# Residue-level determinants of a minibinder interface on a putative signal transducing protein from Alkaliphilus

The target was a putative signal transducing protein from Alkaliphilus.

Target sequence: MDEKWAKLVNIDDPIEAAIIQDILKNEGVETKSRLKDNAEYMKHITGNILSTQGIDIFVVEKDIENATEIIRIYREEIQVEEDDI

Starting binder, an 83-residue minibinder: DDEIEYYYSIIRLAARRFIRQADEITSEEDLRRYVEKFWEEFLEEVPGIDPEDQDYLYEIFERIFEKIYLVLFRLRKRREKKQ

In silico complex, binder last:
Amino acid sequence: MDEKWAKLVNIDDPIEAAIIQDILKNEGVETKSRLKDNAEYMKHITGNILSTQGIDIFVVEKDIENATEIIRIYREEIQVEEDDI
Amino acid sequence: DDEIEYYYSIIRLAARRFIRQADEITSEEDLRRYVEKFWEEFLEEVPGIDPEDQDYLYEIFERIFEKIYLVLFRLRKRREKKQ
């Protein structure tokens, strides 16, 4: 069966992206990460950097609901203390 | 800069290790013990950090570990409710 990968979230901070991927893995969710919009690929085609900032995290479509809930929980706790960091 | 990248790499590794050991950290007291032991070991392995930087790094590690602990704690509680 072919698995379809869907974009879950874009994270600007590479440390935070790594933490989120490790949390998802701990919960049994496989992930992939990429630069947003495949900026590396677009740079090669046009000669200009069409980069956006951040890291796109992808999950298999069947995991999207569970992964989205994990992200929501992750962000709710950060929202209280985000200004301190 | 090279010093910033060094600290990034250490922070990423520490967070990953904490997540892998998270099953053993089931209370705030367990978290406090983990942070204290981690910090003692960190200072032994990375000597010579200025006291001001030590306070800053300790705060970063404590916040990251607390954040991960709270997320994982809530995920565990949600699983218990569903079952």

None of the binders described here was made or assayed; their structures and their effects on binding alike are computed predictions.

## The helix 1 and helix 3 core

The first variant joined a mutation on helix 1 of the binder to one on helix 3. I19M+L75F was expected to weaken binding relative to the incumbent, which was the starting design. Binder Ile19 had packed against target Asp22 and Asn26, and Met19 kept both while adding Ile23. Leu75 had rested on target Glu27, Ile70 and Ile73; Phe75 gave up Ile73 and lay instead against Glu27, Asn66, Glu69 and Ile70. A possible reason is that the larger aromatic ring exchanged a greasy neighbour for polar ones, although the two mutations were not separated. The starting design was retained.

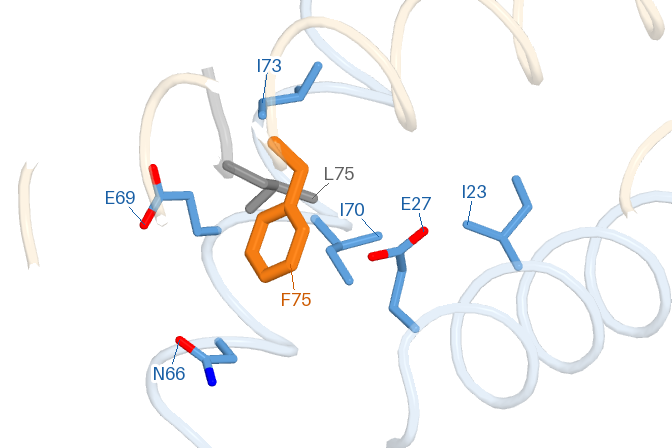
Close-up of L75F, with the old side chain in gray, the new one in orange and target residues including Ile70, Ile73, Asn66 and Glu69 in blue. These views use one predicted model apiece and draw its polar contacts as dashes; the discussion ignores those that don't recur across predictions.

The next variant changed binder position 19 again, together with two positions on helix 3. In the predictions, I19T+R63L+K67R weakened binding severely against the same incumbent. Ile19 had packed on target Asp22 and Asn26, and Lys67 had lain on Tyr74, Glu77 and Ile78 while hydrogen-bonding to the backbone of Tyr74. Arg63 had made no lasting contact with the target. The model found no reliable placement for the variant, so its new contacts cannot be read. Threonine is smaller and more polar than isoleucine, which may have cost greasy contact at position 19, but the share of each mutation is unknown.

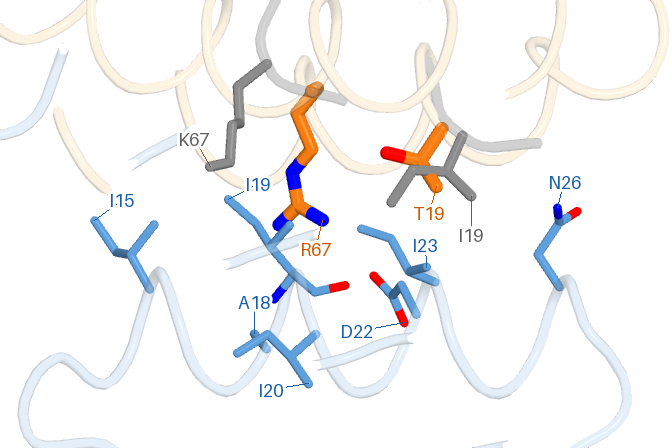
Close-up of K67R and I19T, with the variant laid onto the earlier design's pose and target residues including Asp22, Ile23 and Asn26 drawn.

Another variant paired the first residue of the binder, in a loop, with a position in the middle of helix 3. Carrying D1S+L72M, the binder was predicted to attach to the target more firmly than the starting design. Residue 1 had no steady contact with the target either as aspartate or as serine. Leu72 had only grazed target Ile23, Asn26 and Glu27, whereas Met72 packed properly against Ile23. The longer, flexible methionine probably filled the space beside this isoleucine better, though D1S was never tested apart from it. Both mutations were carried forward in the new incumbent.

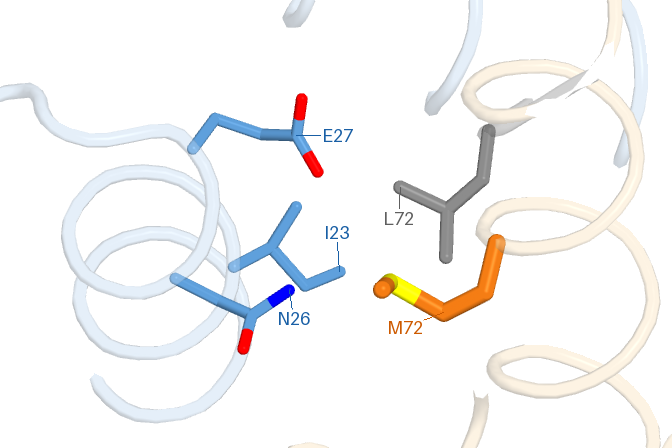
Close-up of L72M, with target residues Ile23, Asn26 and Glu27 drawn.

Two helix 1 positions and one on helix 3 were then altered together. The predicted effect of A15F+I19E+K67E on binding was strongly negative compared with the incumbent. Binder Ala15 had packed on target Ile19, binder Ile19 on target Asp22, Ile23 and Asn26, and Lys67 on target Tyr74. No dependable pose emerged for the variant, so the fate of these contacts is uncertain. The likeliest reason is charge: glutamate at position 19 would sit near target Asp22, and glutamate at position 67 near target Glu77. The incumbent was kept.

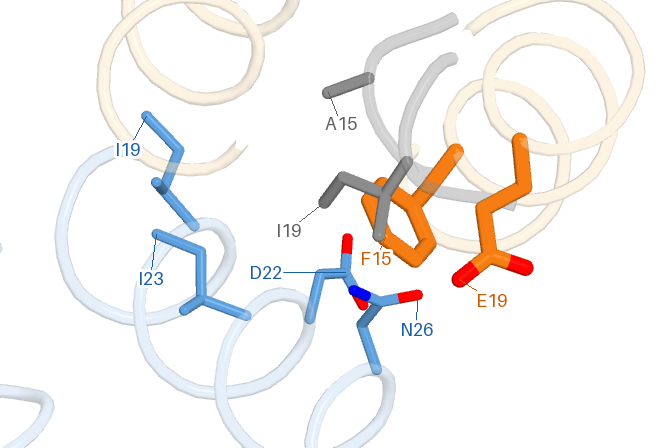
Close-up of I19E and A15F, with target residues Ile19, Asp22, Ile23 and Asn26 drawn.

## Helix 3 along the target's glutamate-rich helix

The following variant combined a mutation near the start of helix 1 with one towards the end of helix 3. I4V+R74Y was expected to weaken binding relative to the incumbent. Ile4 had merely brushed target Asn48, and Val4 lost even that. At position 74, arginine and tyrosine both packed on target Ile73. The clearer change lay beside it, where binder Leu75 and Arg78 each lost their packing on Ile73. The bulky tyrosine ring may have crowded these neighbours, but this remains a guess, and neither mutation was tested alone. The incumbent stood.

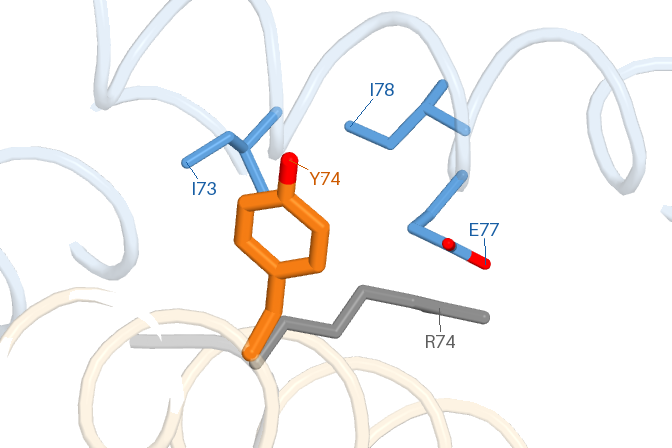
Close-up of R74Y, with target residues Ile73, Glu77 and Ile78 drawn.

Three helix 3 positions changed in the next variant. In the predictions, Q54E+K67L+L70K improved binding over the incumbent. Residue 54 touched nothing on the target before or after. Lys67 had packed on target Tyr74 alone, while Leu67 covered Tyr74, Glu77 and Ile78. Leu70 had scarcely met Ile78; Lys70 packed on Glu77 and formed a salt bridge with Glu81. The binder also moved in its predicted pose: Val71 gained Glu77 and Arg78 a hydrogen bond to Asn66, but Leu75 and Arg78 lost Ile73, and Arg74 came close to the like-charged target Arg72. The new lysine probably helped by answering the target's negative charge, though the gain cannot be divided among the mutations. All three were carried forward, alongside D1S and L72M.

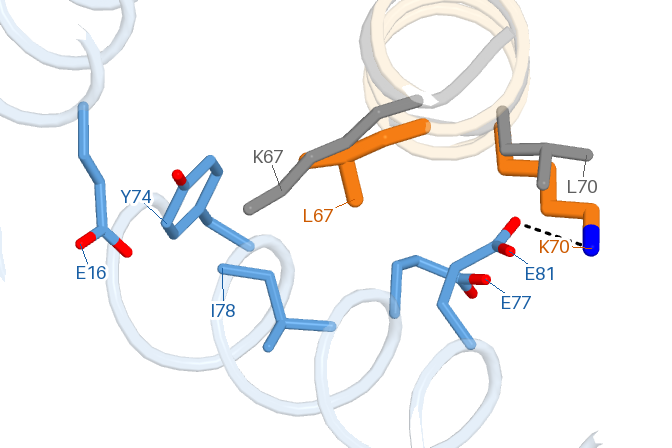
Close-up of K67L and L70K, with target residues including Tyr74, Glu77, Ile78 and Glu81 drawn.

A basic residue on each of the two contacting binder helices was changed next. Carrying R16K+R74F, the binder was predicted to attach to the target much less firmly than the incumbent. Arg16 had packed on target Asp22 and formed a salt bridge with it; Lys16 kept the packing, lost the salt bridge and came near the like-charged target Lys25. Arg74 had packed on Ile73 and Glu77 and bridged Glu76 and Glu77, but Phe74 touched only Ile73. Removing a positive charge from beside two glutamates is a plausible reason, though both mutations cost a salt bridge. New contacts from binder Ile64 to target Ile19 and from Arg78 to Glu69 did not make up the difference. The incumbent was unchanged.

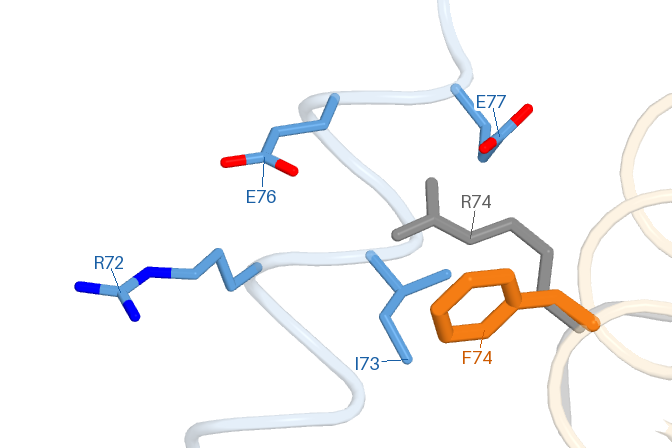
Close-up of R74F, with target residues Arg72, Ile73, Glu76 and Glu77 drawn.

## The outer half of helix 1

Attention then moved to the first half of helix 1. The predicted effect of Y8K+I11P on binding was strongly negative relative to the incumbent. Tyr8 had packed on target Ile15, and Ile11 had lightly touched the same residue. Neither Lys8 nor Pro11 made a steady contact with the target. Further along, Leu67 lost Tyr74, and Met72 exchanged Ile23 for Asn26. Proline tends to disrupt helices, which may explain why the effects spread, but Y8K also removed an aromatic contact and the two were not separated. Neither mutation was kept.

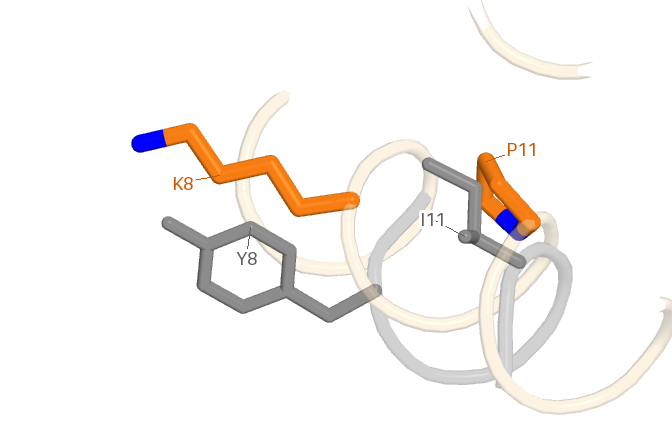
Close-up of Y8K and I11P, with the old binder laid onto the new pose and no target residue close enough to be drawn.

The next variant took in two helix 1 positions and a helix 3 position facing the same target helix. Y8H+R12L+I64R was expected to weaken binding compared with the incumbent. The direct contacts hardly changed: residue 8 packed on target Ile15 as tyrosine or histidine, residue 12 on Ala18 as arginine or leucine, and residue 64 grazed target Ile19 as isoleucine or arginine. Binder Ile19 even gained packing on target Ile19. The contacts therefore do not account for the loss, although a charged arginine beside a greasy isoleucine may have carried a cost. The incumbent remained in place.

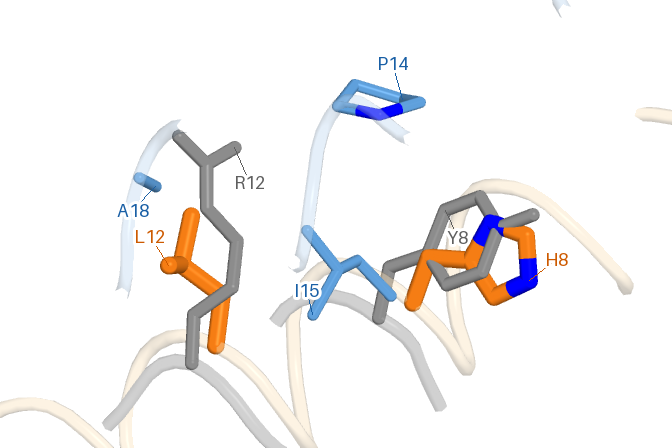
Close-up of R12L and Y8H, with target residues Pro14, Ile15 and Ala18 drawn.

Positions 12 and 64 were altered again, now with position 75 on helix 3. In the predictions, R12M+I64R+L75I weakened binding severely against the incumbent. Met12 packed on target Ile15, where Arg12 had packed on Ala18. Arg64 lost the slight touch that Ile64 had made on target Ile19. Position 75 held Glu27 and Ile70 both as leucine and as isoleucine. Arg78 gained a salt bridge with Glu69, while Arg79 lost its packing on Glu27. These modest shifts do not explain so large a drop, and no single mutation can be blamed. The incumbent was retained.

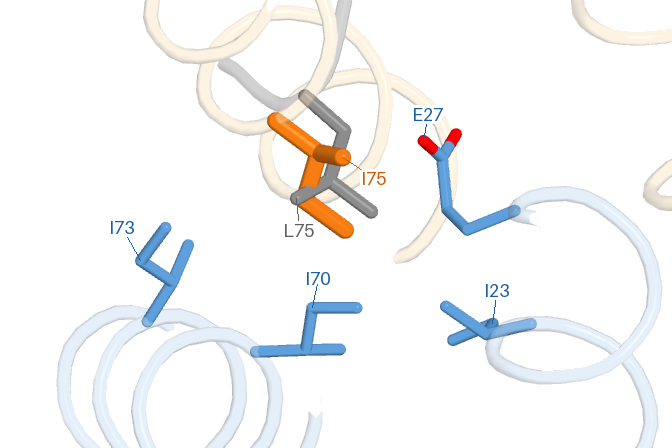
Close-up of L75I, with target residues Ile23, Glu27, Ile70 and Ile73 drawn.

## Charged and greasy positions on helix 3

The following variant changed three helix 3 positions. Carrying I64Q+K70R+R78K, the binder was predicted to attach to the target less firmly than the incumbent. Lys70 had packed on target Glu77 and bridged Glu81. Arg70 kept both contacts and added a salt bridge and a backbone hydrogen bond at Glu77. Lys78 formed a salt bridge with Glu69, but gave up the hydrogen bond to Asn66 and the packing on Glu69 that Arg78 had provided. Gln64, like Ile64, only skimmed target Ile19. The richer contacts at position 70 thus did not bring a predicted gain; a polar glutamine near a greasy residue may have worked against them. The incumbent carried on.

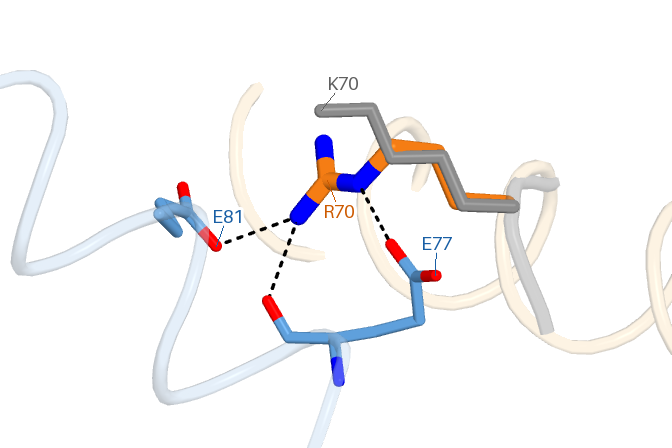
Close-up of K70R, with target residues Glu77 and Glu81 drawn.

Another variant returned to position 19 and replaced two helix 3 arginines. The predicted effect of I19E+R74K+R78K on binding was strongly negative relative to the incumbent. Binder Ile19 had packed on target Asp22, Ile23 and Asn26. Arg74 had joined Ile73, Glu76 and Glu77, and Arg78 had reached Asn66 and Glu69. The variant could not be placed with confidence, so nothing certain can be said of its contacts. Both lysines preserved positive charge, which makes the acidic residue near Asp22 the more suspect change, but this is an inference. The incumbent was kept.

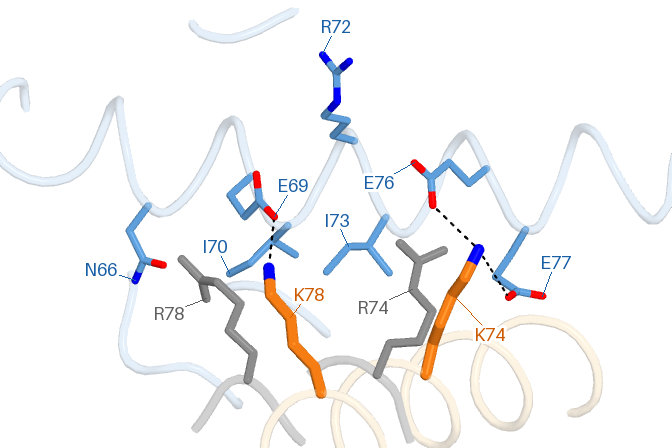
Close-up of R74K and R78K, with target residues including Asn66, Glu69, Ile73, Glu76 and Glu77 drawn.

The same helix 1 mutation was then paired with a milder one on helix 3. I19E+L67I was expected to weaken binding greatly compared with the incumbent. Leu67 had packed on target Tyr74, Glu77 and Ile78, and binder Ile19 on Asp22, Ile23 and Asn26. The predicted pose was again too uncertain to show what replaced these contacts. Leucine and isoleucine are alike in size and greasiness, so the new charge at position 19 is the likelier cause, without being proven. The incumbent was not replaced.

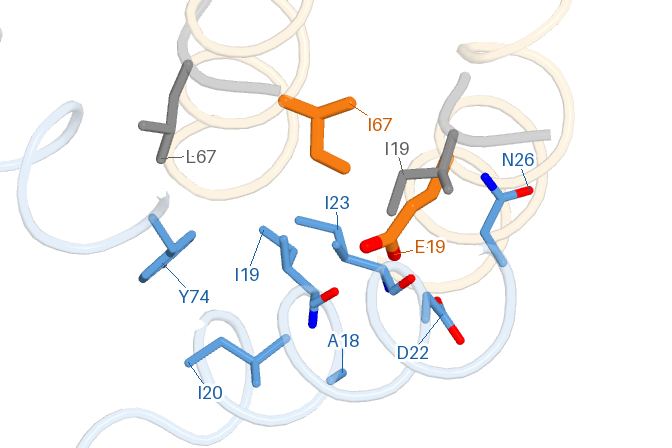
Close-up of I19E and L67I, with the variant laid onto the earlier design's pose and target residues including Asp22, Ile23, Asn26 and Tyr74 drawn.

## Aromatic and basic contacts of helix 1

Two helix 1 positions were changed next. In the predictions, Y8F+R16G had almost no effect on binding relative to the incumbent. Phe8 packed on target Ile15 just as Tyr8 had. Gly16 barely met Asp22, losing the packing and the salt bridge of Arg16, while binder Arg20 moved out of the neighbourhood of the like-charged target Lys25. The unchanged packing at position 8 suggests that the aromatic ring mattered more there than the hydroxyl. The salt bridge at position 16 either counted for little or had its loss offset. With no gain predicted, the incumbent was retained.

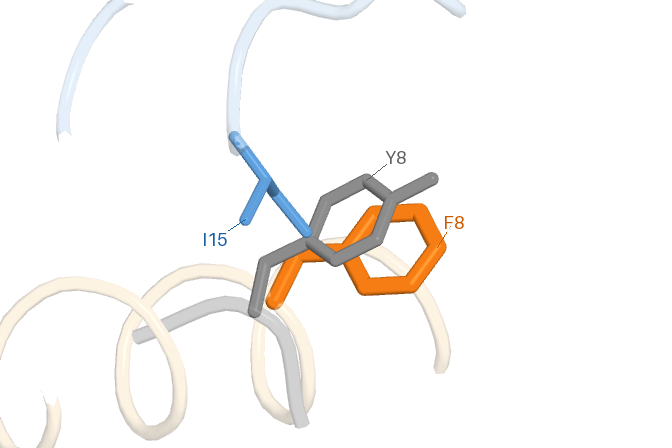
Close-up of Y8F, with target residue Ile15 drawn.

## The basic face of helix 3

Two basic residues on helix 3 were then both replaced by tyrosine. Carrying K70Y+R74Y, the binder was predicted to attach to the target much less firmly than the incumbent. Tyr70 still packed on target Glu77 but lost the salt bridge with Glu81. Tyr74 held Ile73 and lost its contacts with Glu76 and Glu77. The predicted pose shifted, and Arg79 lost its packing on Glu27. The probable reason is the removal of two positive charges from a strongly negative stretch of the target. Neither mutation was adopted.

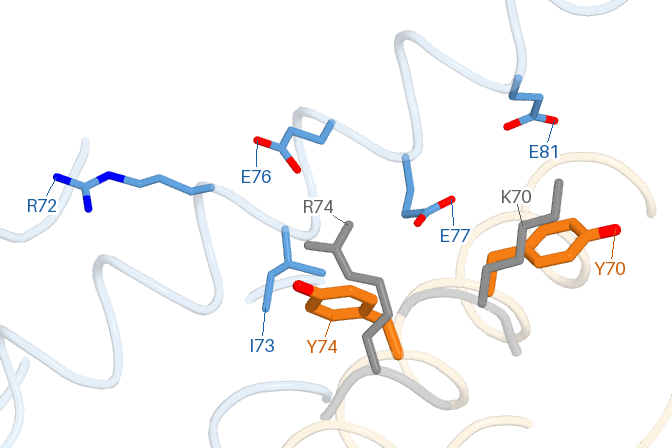
Close-up of R74Y and K70Y, with target residues Arg72, Ile73, Glu76, Glu77 and Glu81 drawn.

Position 74 was also combined with position 78, one turn further along the helix. The predicted effect of R74M+R78Y on binding was negative compared with the incumbent. Met74 kept its packing on target Ile73 and Glu77 but lost the salt bridges with Glu76 and Glu77. Tyr78 still lay on Glu69, without the hydrogen bond to Asn66. The binder shifted, gaining contacts from Tyr8 to Ile45, Arg63 to Asp13 and Ile64 to Ile15, while Arg12 lost Ala18 and Ala15 lost target Ile19. The missing charge at position 74 may explain part of the result. The incumbent stayed.

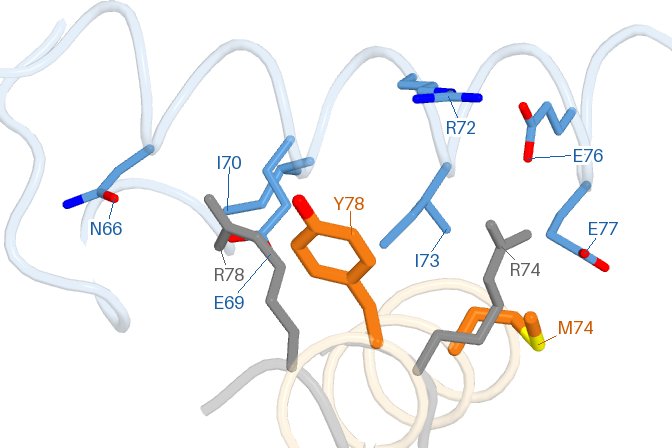
Close-up of R74M and R78Y, with target residues including Asn66, Glu69, Ile73, Glu76 and Glu77 drawn.

The next variant spanned both contacting helices. R12Q+I68V+R74H was expected to weaken binding greatly relative to the incumbent. Gln12 packed on target Ala18 as Arg12 had. Val68 only skimmed target Ile19, against which Ile68 had packed, although binder Ile64 gained contact there. His74 held Ile73 but lost Glu77 and both salt bridges. Histidine is mostly uncharged at neutral pH, so it may have been a poor partner for the glutamates, but the smaller valine could also have contributed. The incumbent was kept.

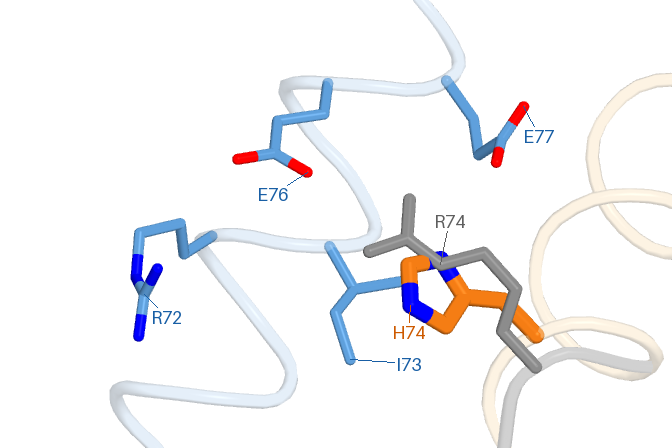
Close-up of R74H, with target residues Arg72, Ile73, Glu76 and Glu77 drawn.

Three helix 3 positions were changed to histidine together. In the predictions, L67H+R78H+R79H weakened binding severely against the incumbent. His67 kept the packing on target Tyr74, Glu77 and Ile78 and added a hydrogen bond to the backbone of Tyr74. His78 stayed on Glu69 but lost Asn66. His79 replaced the packing and salt bridge of Arg79 at Glu27 with a hydrogen bond. The weaker positive charge of histidine is a reasonable explanation, though placing a polar ring at position 67 may also have mattered. None of the three was carried forward.

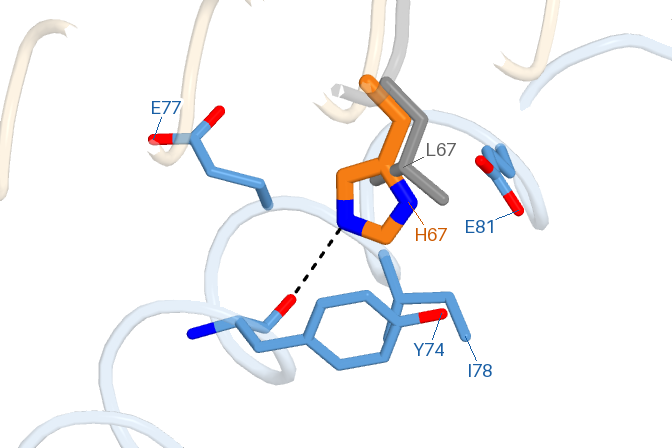
Close-up of L67H, with target residues Tyr74, Glu77, Ile78 and Glu81 drawn.

## The complete complex

The best design overall was therefore the incumbent carrying D1S, Q54E, K67L, L70K and L72M. It was predicted to bind far more firmly than the starting design.

Final binder: SDEIEYYYSIIRLAARRFIRQADEITSEEDLRRYVEKFWEEFLEEVPGIDPEDEDYLYEIFERIFELIYKVMFRLRKRREKKQ

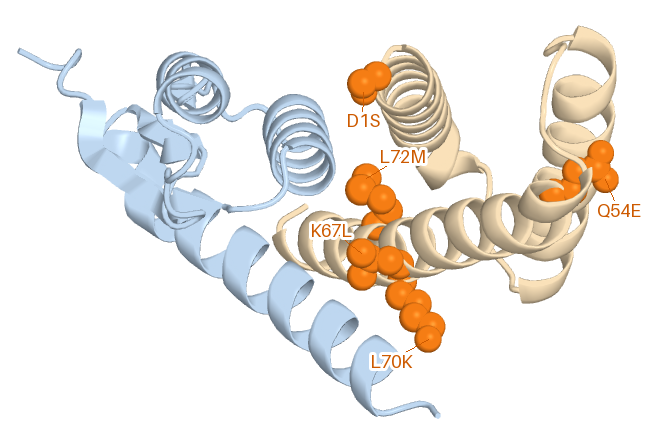
The whole final complex, with the target in pale blue, the binder in pale orange and the side chains that differ from the starting design as orange spheres.

## What this target wants from a binder

The predictions favor a binder that lays two helices across the target, with a greasy centre and a basic edge. On helix 1, position 19 calls for a greasy side chain beside target Asp22, Ile23 and Asn26. Every variant with glutamate there fared much worse, always in company with other mutations, and threonine did no better. Position 8 suits an aromatic residue against Ile15: phenylalanine appeared to serve as well as tyrosine. Arginine at position 16 can bridge Asp22, but seemed dispensable in the one variant that removed its side chain.

On helix 3, leucine at position 67 and methionine at position 72 belonged to the predicted gains, covering Tyr74 and Ile78 in the first case and Ile23 in the second. Leucine at 75 and isoleucine at 68 were best left alone, on less certain evidence. The same helix should present positive charge to the target's glutamates: lysine at 70 towards Glu81, and arginine at 74, 78 and 79 towards Glu76, Glu77, Glu69 and Glu27. No replacement for Arg74 was predicted to help, whether aromatic, greasy or basic, though each came with another mutation.

The predictions advise against acidic residues at positions 19 and 67, and against trading the basic edge for neutral side chains. They also caution that added contacts are no guarantee, since arginine at position 70 gained several in a variant that was still expected to bind less well.